User: The target is acyl-CoA thioester hydrolase.

Target sequence: MFKTTVTPRFGDVDGLKHVNNIVPAIWFEQARNPLFEIFVPDFDLSYEKWNLIMVRTEFDFVGQMYLGMDVEIRSYISKIGNSSFTMYQEAWQNGKLAVKGKAVAVHYDFVNQKSVPIPDSIREKLMEHFIEGID

Starting nanobody, numbered sequentially along the chain: QVQLVESGGGSVQAGGSLRLSCAASGYTYGIVAMAWFRQAPGKGDERVAVISSTSGRTNYADSVKGRFTISQDNAKNTVYLQMNSLKPEDTALYYCASLSPQLLKPPEINWGQGTQVTVSS

Predicted complex (target, then binder):
């Protein structure tokens, strides 16, 4: 499991002083960086070496978040398929779960434009962050 | 959507030092890495240094190892290139880049316009 701490900014809240629903999507995107580094350890900027494509994101908003308190993002792997995997993320503030998120990524060959199997060595690293019981 | 602005270029004698800055603005939350590239007259682009935005892990071209250092200030969304022991061969347009993953597309690479570095013998 990876942890990322974010601090809500004044621009992140609406007129009701709640964090806007789009803001957790931004935080979850940033919190996925350690997982992408498993696949692209050098962050090579060539298209030949980049090998992930994002295909789905979804969110469940189960509580409100506010200014003045940090938010902890918890990031896990919840499913590993042949060529795809699901990242599961939670946003916590003041000990309360506020947002759940899922994101699906595909191991992808951009040169040949097709999905490819996740290598066993990468699969082992993903399993280090695995969480069971997520639908 | 990400704008990159470089600064700190100029002219310096061989053996000297310069520090380049690259300030990122706009949608910076998706940036996973930042890099410095250079283009010397009559030559192709060379990736000089890269830094992971999350881990801070770095990588350097062999031509600059031990002389150049990439660093970042996440609070200011800024990366730096400290260039020491400069050689005439380091003369180039230096520009920064950011890497952002995208939905259903190859990663977005955003480029700055560059800052000129000239090293006199």
């Amino acid at each position: 499991m990876f942890k990322t701490t974010v601090t809500p900014r004044f621009g992140d809240v609406d007129g009701l002083k709640h964090v806007n629903n789009i803001v957790p999507a931004i935080w979850f995107e940033q919190a996925r960086n350690p997982l992408f580094e498993i696949f692209v350890p050098d962050f090579d900027l060539s298209y030949e070496k980049w090998n992930l494509i994002m295909v789905r994101t979804e969110f469940d908003f189960v509580g409100q978040m506010y200014l003045g308190m940090d938010v902890e993002i918890r990031s896990y792997i919840s499913k590993i398929g042949n060529s795809s995997f699901t990242m599961y993320q939670e946003a916590w503030q003041n000990g309360k779960l506020a947002v759940k998120g899922k994101a699906v990524a595909v191991h992808y060959d951009f040169v040949n434009q097709k999905s490819v199997p996740i290598p066993d060595s990468i699969r082992e690293k993903l399993m280090e962050h695995f969480i069971e019981g997520i639908d | 959507q990400v704008q990159l602005v470089e600064s700190g270029g100029g002219s310096v004698q061989a053996g000297g030092s310069l520090r380049l800055s690259c300030a990122a603005s706009g949608y910076t939350y998706g940036i996973v890495a930042m890099a410095w590239f250079r283009q010397a007259p009559g030559k192709g682009d060379e990736r000089v240094a890269v830094i992971s935005s999350t881990s801070g892990r770095t990588n350097y071209a062999d031509s600059v190892k031990g002389r150049f250092t990439i660093s970042q200030d996440n609070a200011k969304n800024t990366v730096y290139l400290q260039m020491n022991s400069l050689k005439p061969e380091d003369t180039a347009l230096y520009y920064c880049a950011s890497l952002s993953p995208q939905l259903l597309k190859p990663p977005e690479i955003n480029w700055g316009q560059g800052t000129q570095v000239t090293v006199s013998s």

Model: The structures and outcomes here all come from computational prediction, with no binding measured.

User: What does L104→W in the nanobody's CDR3 do?

Model: Predicted affinity is essentially unchanged. The model cannot place the nanobody reliably with either leucine or tryptophan, so there are no contacts to compare. The starting design remains the reference, the best so far.

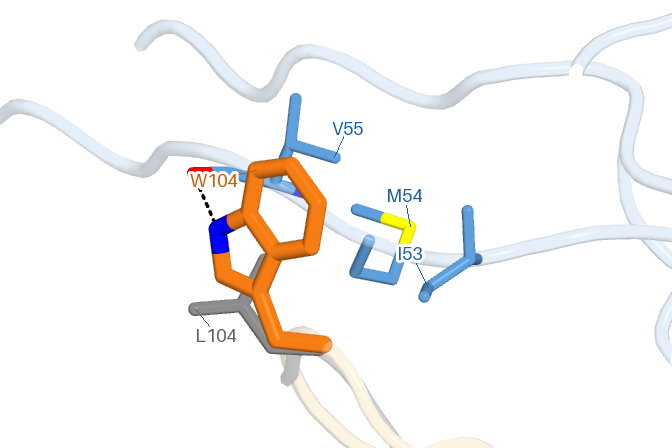
L104→W near target I53, M54 and V55, with the old side chain gray, the new one orange and target residues blue. These views use one predicted model apiece and draw its polar contacts as dashes; some don't hold up in repeat predictions, and the text doesn't count them.

User: And L104→G?

Model: The modelled interaction gets stronger. A credible pose emerges, with the backbone of G104 hydrogen-bonded to the backbone of target M54, on a strand. Removing a bulky side chain probably lets the main chains approach each other. G104 enters the reference.

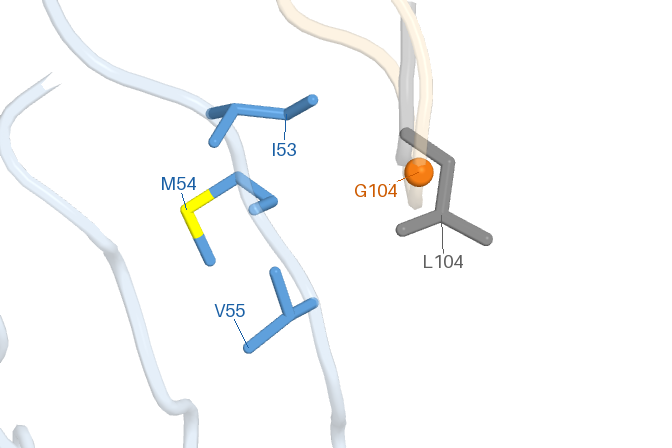
L104→G beside target I53, M54 and V55.

User: What about V32→F in CDR1?

Model: Predicted affinity rises, and F32 is kept. Valine lies against target N33, F36, F43 and W50; phenylalanine trades W50 for E37 and L45. Its broad ring plausibly fills this partly aromatic patch better, although binder F37 loses its packing on target L45, and binder T54 its packing on target N33.

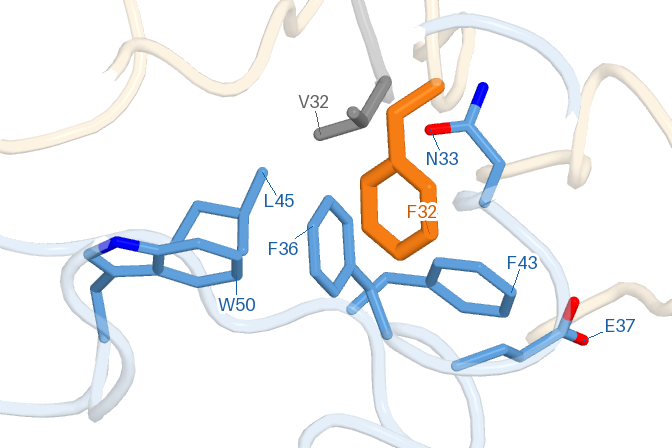
V32→F among target N33, F36, E37, F43, L45 and W50.

User: How does S55→L in CDR2 fare?

Model: The calculation favors it, so it is carried forward. Serine's hydrogen bond to target E37 gives way to leucine packing against P34 and E37. Binder T54 gains a hydrogen bond to the backbone of target Q30, while binder R57 loses one to that of P41. Covering the nonpolar proline ring may be worth more than the serine's bond.

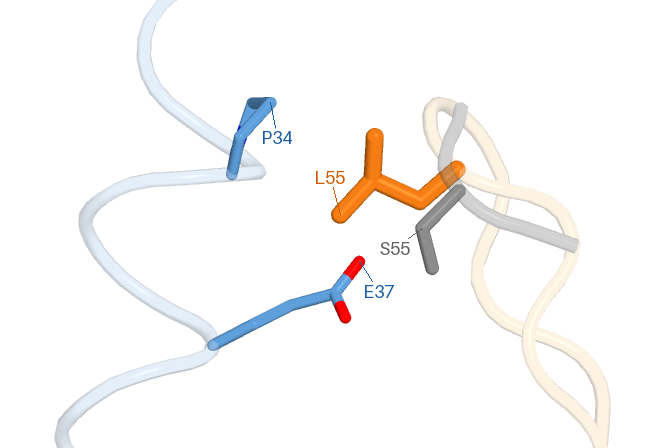
S55→L next to target P34 and E37.

User: What happens with F32→L?

Model: Predicted affinity falls sharply. In the current reference, F32 rests on target N33, F36, E37 and W50, but with leucine no dependable pose remains. Hydrophobicity alone seems insufficient here, so F32 stays.

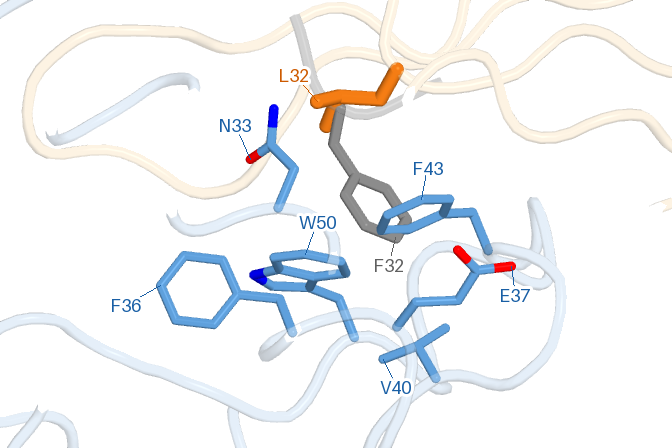
F32→L with target N33, F36, E37, V40, F43 and W50.

User: And its neighbor, I31→E?

Model: This is expected to reduce affinity, and it is dropped. Both residues hydrogen-bond to target N33 through their backbone. Binder Y29 even gains packing on target R9 and W27, and binder P106 on target Y47, so the contacts do not account for the decline.

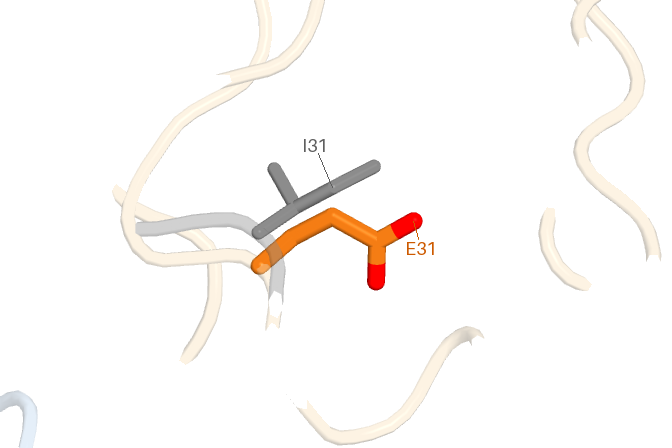
I31→E, with no target residue close enough to be drawn.

User: What does P107→V do in CDR3?

Model: The modelled interface deteriorates. Proline and valine both lie against target W50, so the difference may be proline's ring, which restrains the loop and sits well on aromatic faces. The reference keeps P107.

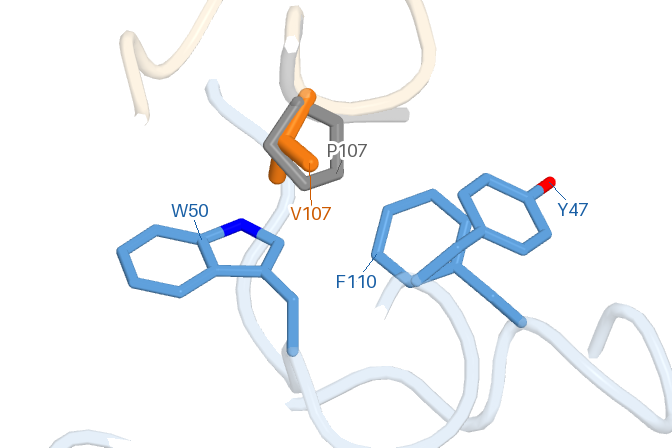
P107→V near target Y47, W50 and F110.

User: How about P101→I, in the same loop?

Model: Predicted affinity hardly moves, and the reference stands. Isoleucine keeps proline's contacts with target F36 and W50 and adds L45. Binder L55 reaches target F2, and binder R57 regains its bond to the target's P41 backbone. However, binder F32 and L99 lose target W50, and binder T54 loses a hydrogen bond to target N33. These shifts may cancel out.

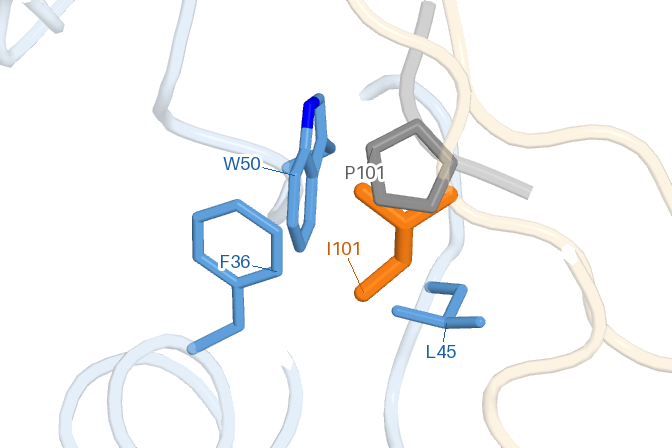
P101→I against target F36, L45 and W50.

User: What comes of F32→I?

Model: The modelled interaction gets much weaker, and the substitution is discarded. The ring's packing on target N33, F36, E37 and W50 gives way to an uncertain pose, as with leucine. The contacts leave unexplained why the smaller valine supported a pose earlier.

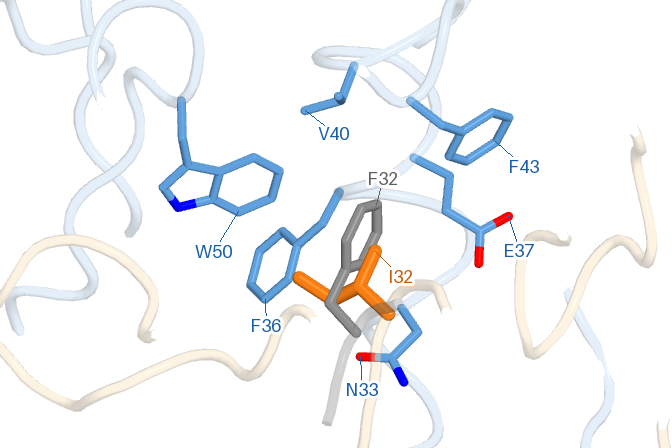
F32→I amid target N33, F36, E37, V40, F43 and W50.

User: And F32→Y?

Model: It is disfavored by the calculation, though less severely than leucine or isoleucine. Tyrosine retains phenylalanine's partners and adds target F43, while binder F37 regains target L45. The hydroxyl may be costly to bury without a hydrogen bond. F32 is retained.

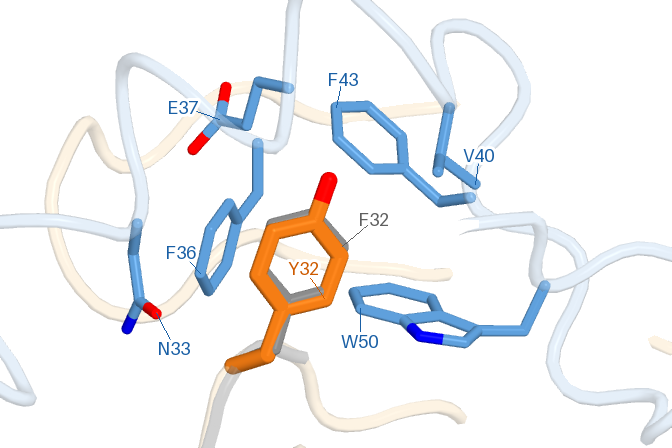
F32→Y surrounded by target N33, F36, E37, V40, F43 and W50.

User: Back in CDR3, what about G104→A?

Model: The modelled interface improves, and A104 joins the reference. The backbone hydrogen bond to target M54 persists, and binder P106 now packs against target Y47. Alanine may steady the loop more than glycine while avoiding the bulk of leucine or tryptophan.

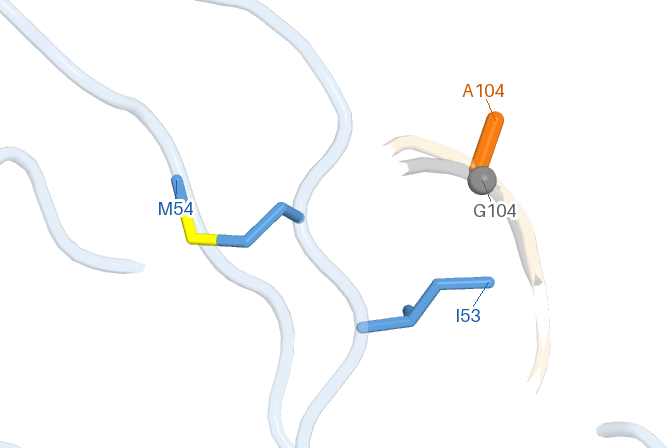
G104→A alongside target I53 and M54.

User: What is the effect of S52→G in CDR2?

Model: It is expected to enhance affinity, and becomes part of the reference. Serine hydrogen-bonds to target E37 and packs against E37 and F43, whereas glycine only grazes them. Binder L55 also loses E37, but binder R57 recovers its hydrogen bond to the backbone of target P41. The freed space may let that arginine settle better.

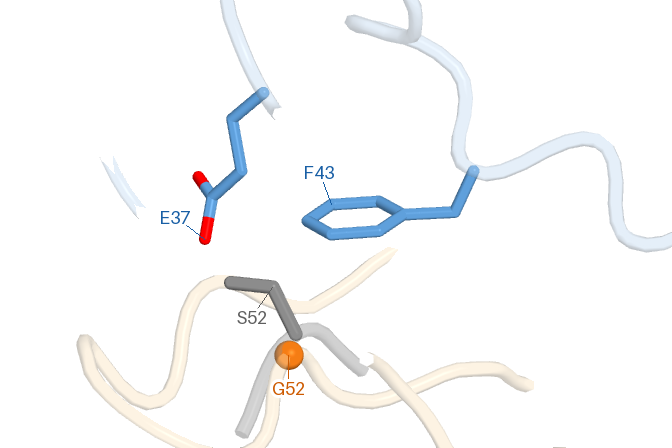
S52→G near target E37 and F43.

User: How does Y27→F in CDR1 turn out?

Model: Predicted affinity falls. Tyrosine hydrogen-bonds to target E29, which phenylalanine scarcely reaches. Since only the hydroxyl is removed, that bond is the likely reason, and Y27 stays.

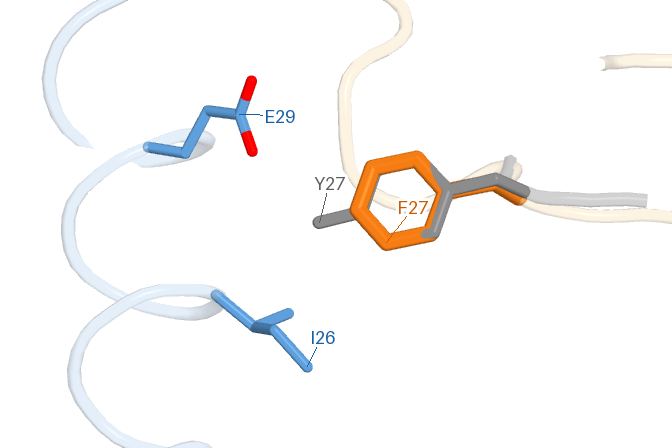
Y27→F beside target I26 and E29.

User: What does F32→I do in the updated reference?

Model: The modelled interface again deteriorates badly. F32 now contacts target N33, F36, E37, V40, F43 and W50; isoleucine keeps only N33 and F36, and the nanobody shifts. Binder Y27, I31 and T54 lose their hydrogen bonds to target E29, N33 and Q30, respectively. New backbone bonds from binder T54 and L55 to target E37, and L55 packing on target F2, apparently cannot compensate. The reference is unchanged.

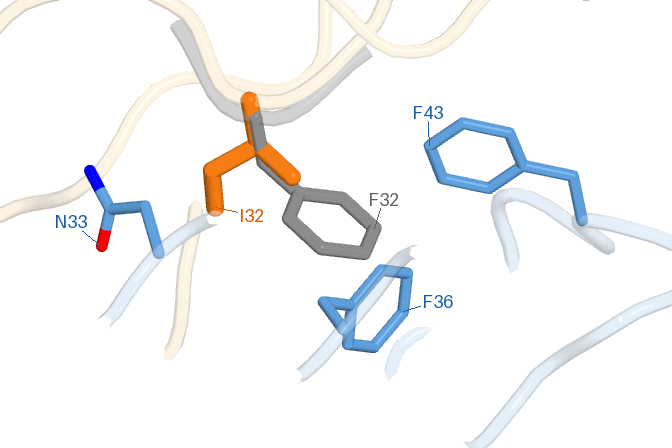
F32→I with target N33, F36 and F43, the old binder overlaid on the new pose.

User: And F32→G?

Model: The calculation strongly disfavors it, so F32 remains. In place of the ring's extensive packing, glycine merely brushes target N33, F36 and E37, and the pose moves. Binder Y27 switches from target E29 to Q30, binder Y29 moves from target I26 to V6, and binder I31 loses its bond to target N33. The ring appears to hold CDR1 in position.

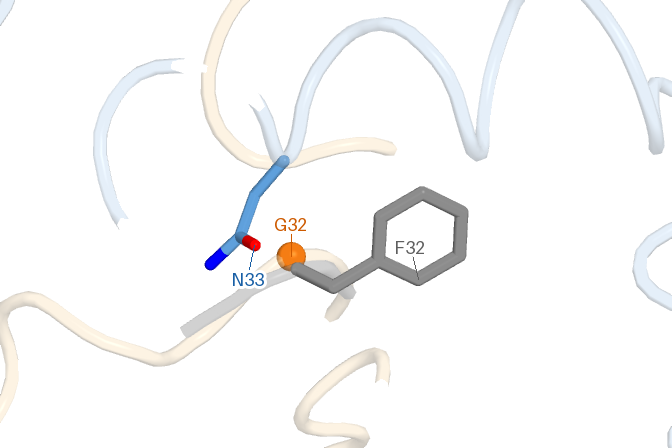
F32→G by target N33, the old binder overlaid on the new pose.

User: What about T54→R in CDR2?

Model: A large drop in affinity is predicted, and T54 is kept. Threonine hydrogen-bonds to target N33 and the backbone of Q30 while packing on P34. Arginine touches the same residues but makes neither bond, even though binder S53 picks up a bond to target N33 and binder L55 regains target E37. A short hydroxyl-bearing side chain probably fits this helix better than a long, charged one.

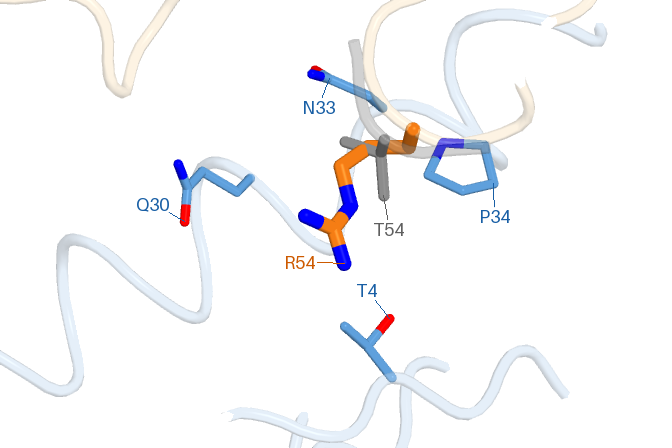
T54→R near target T4, Q30, N33 and P34.

User: How does P107→I compare?

Model: The modelled interaction gets weaker, so proline stays. P107 now lies against target W50 and F110, and isoleucine keeps only W50. Binder F32 gains target L45, but binder L99 loses target W50 and binder I109 loses target S46. As with valine, the loop may need proline's shape.

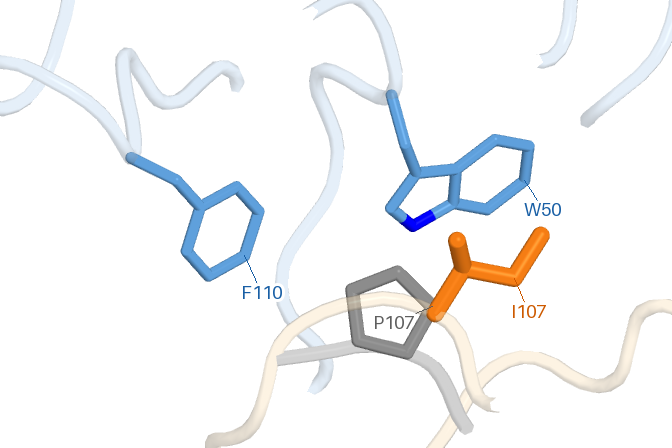
P107→I next to target W50 and F110.

User: And R57→K in CDR2?

Model: Predicted affinity stays about level, and the reference keeps arginine. Lysine preserves the salt bridge with target E37 and the packing on F43, losing the hydrogen bond to the P41 backbone. That bond therefore seems dispensable, which also weakens it as an explanation for the gain from S52→G.

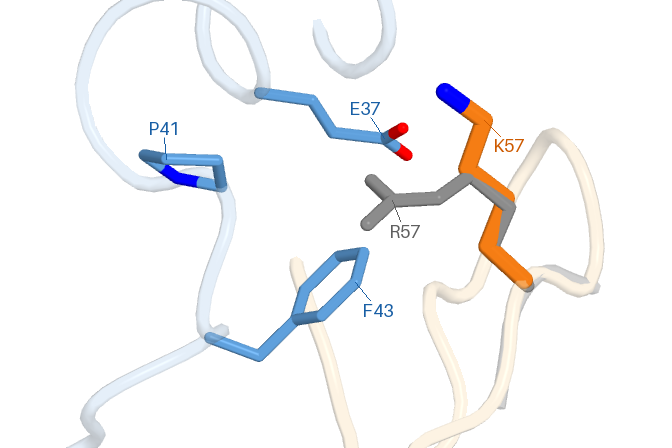
R57→K with target E37, P41 and F43.

User: Which design is best overall?

Model: It is the one carrying V32→F, S52→G, S55→L and L104→A. Its predicted affinity is far above that of the start, and its interface is modelled with confidence.

Final sequence: QVQLVESGGGSVQAGGSLRLSCAASGYTYGIFAMAWFRQAPGKGDERVAVIGSTLGRTNYADSVKGRFTISQDNAKNTVYLQMNSLKPEDTALYYCASLSPQLAKPPEINWGQGTQVTVSS

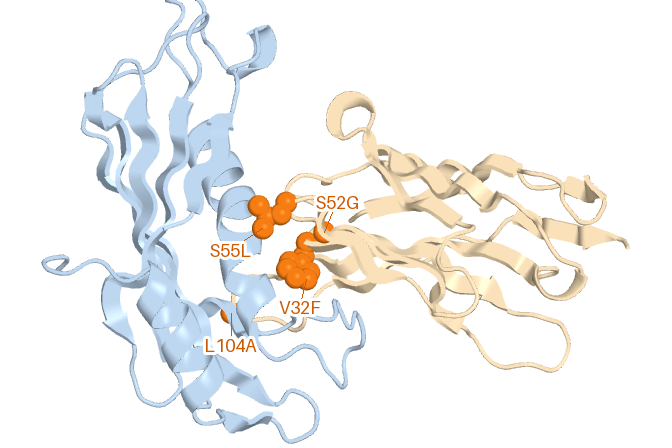
The final complex, with the target pale blue, the binder pale orange and side chains that differ from the start as orange spheres.

User: What does this target want from a binder?

Model: The predictions favor phenylalanine at binder position 32, against the patch around target F36, F43 and W50. Along the target's helix, they favor binder Y27 bonding to target E29, binder T54 bonding to target Q30 and N33, and binder L55 covering target P34. Glycine is preferred to serine at binder 52, while either arginine or lysine at binder 57 pairs with target E37.

In CDR3, they favor a small residue at 104, ideally alanine among those tried, with its backbone meeting target M54. Proline is preferred at binder 107, against target W50 and F110, whereas binder 101 also tolerates isoleucine.

On the binder, the calculations argue against bulk at 104, glutamate at 31, arginine at 54, valine or isoleucine at 107, losing the hydroxyl of Y27 or adding one to F32, and especially giving up the aromatic ring at 32.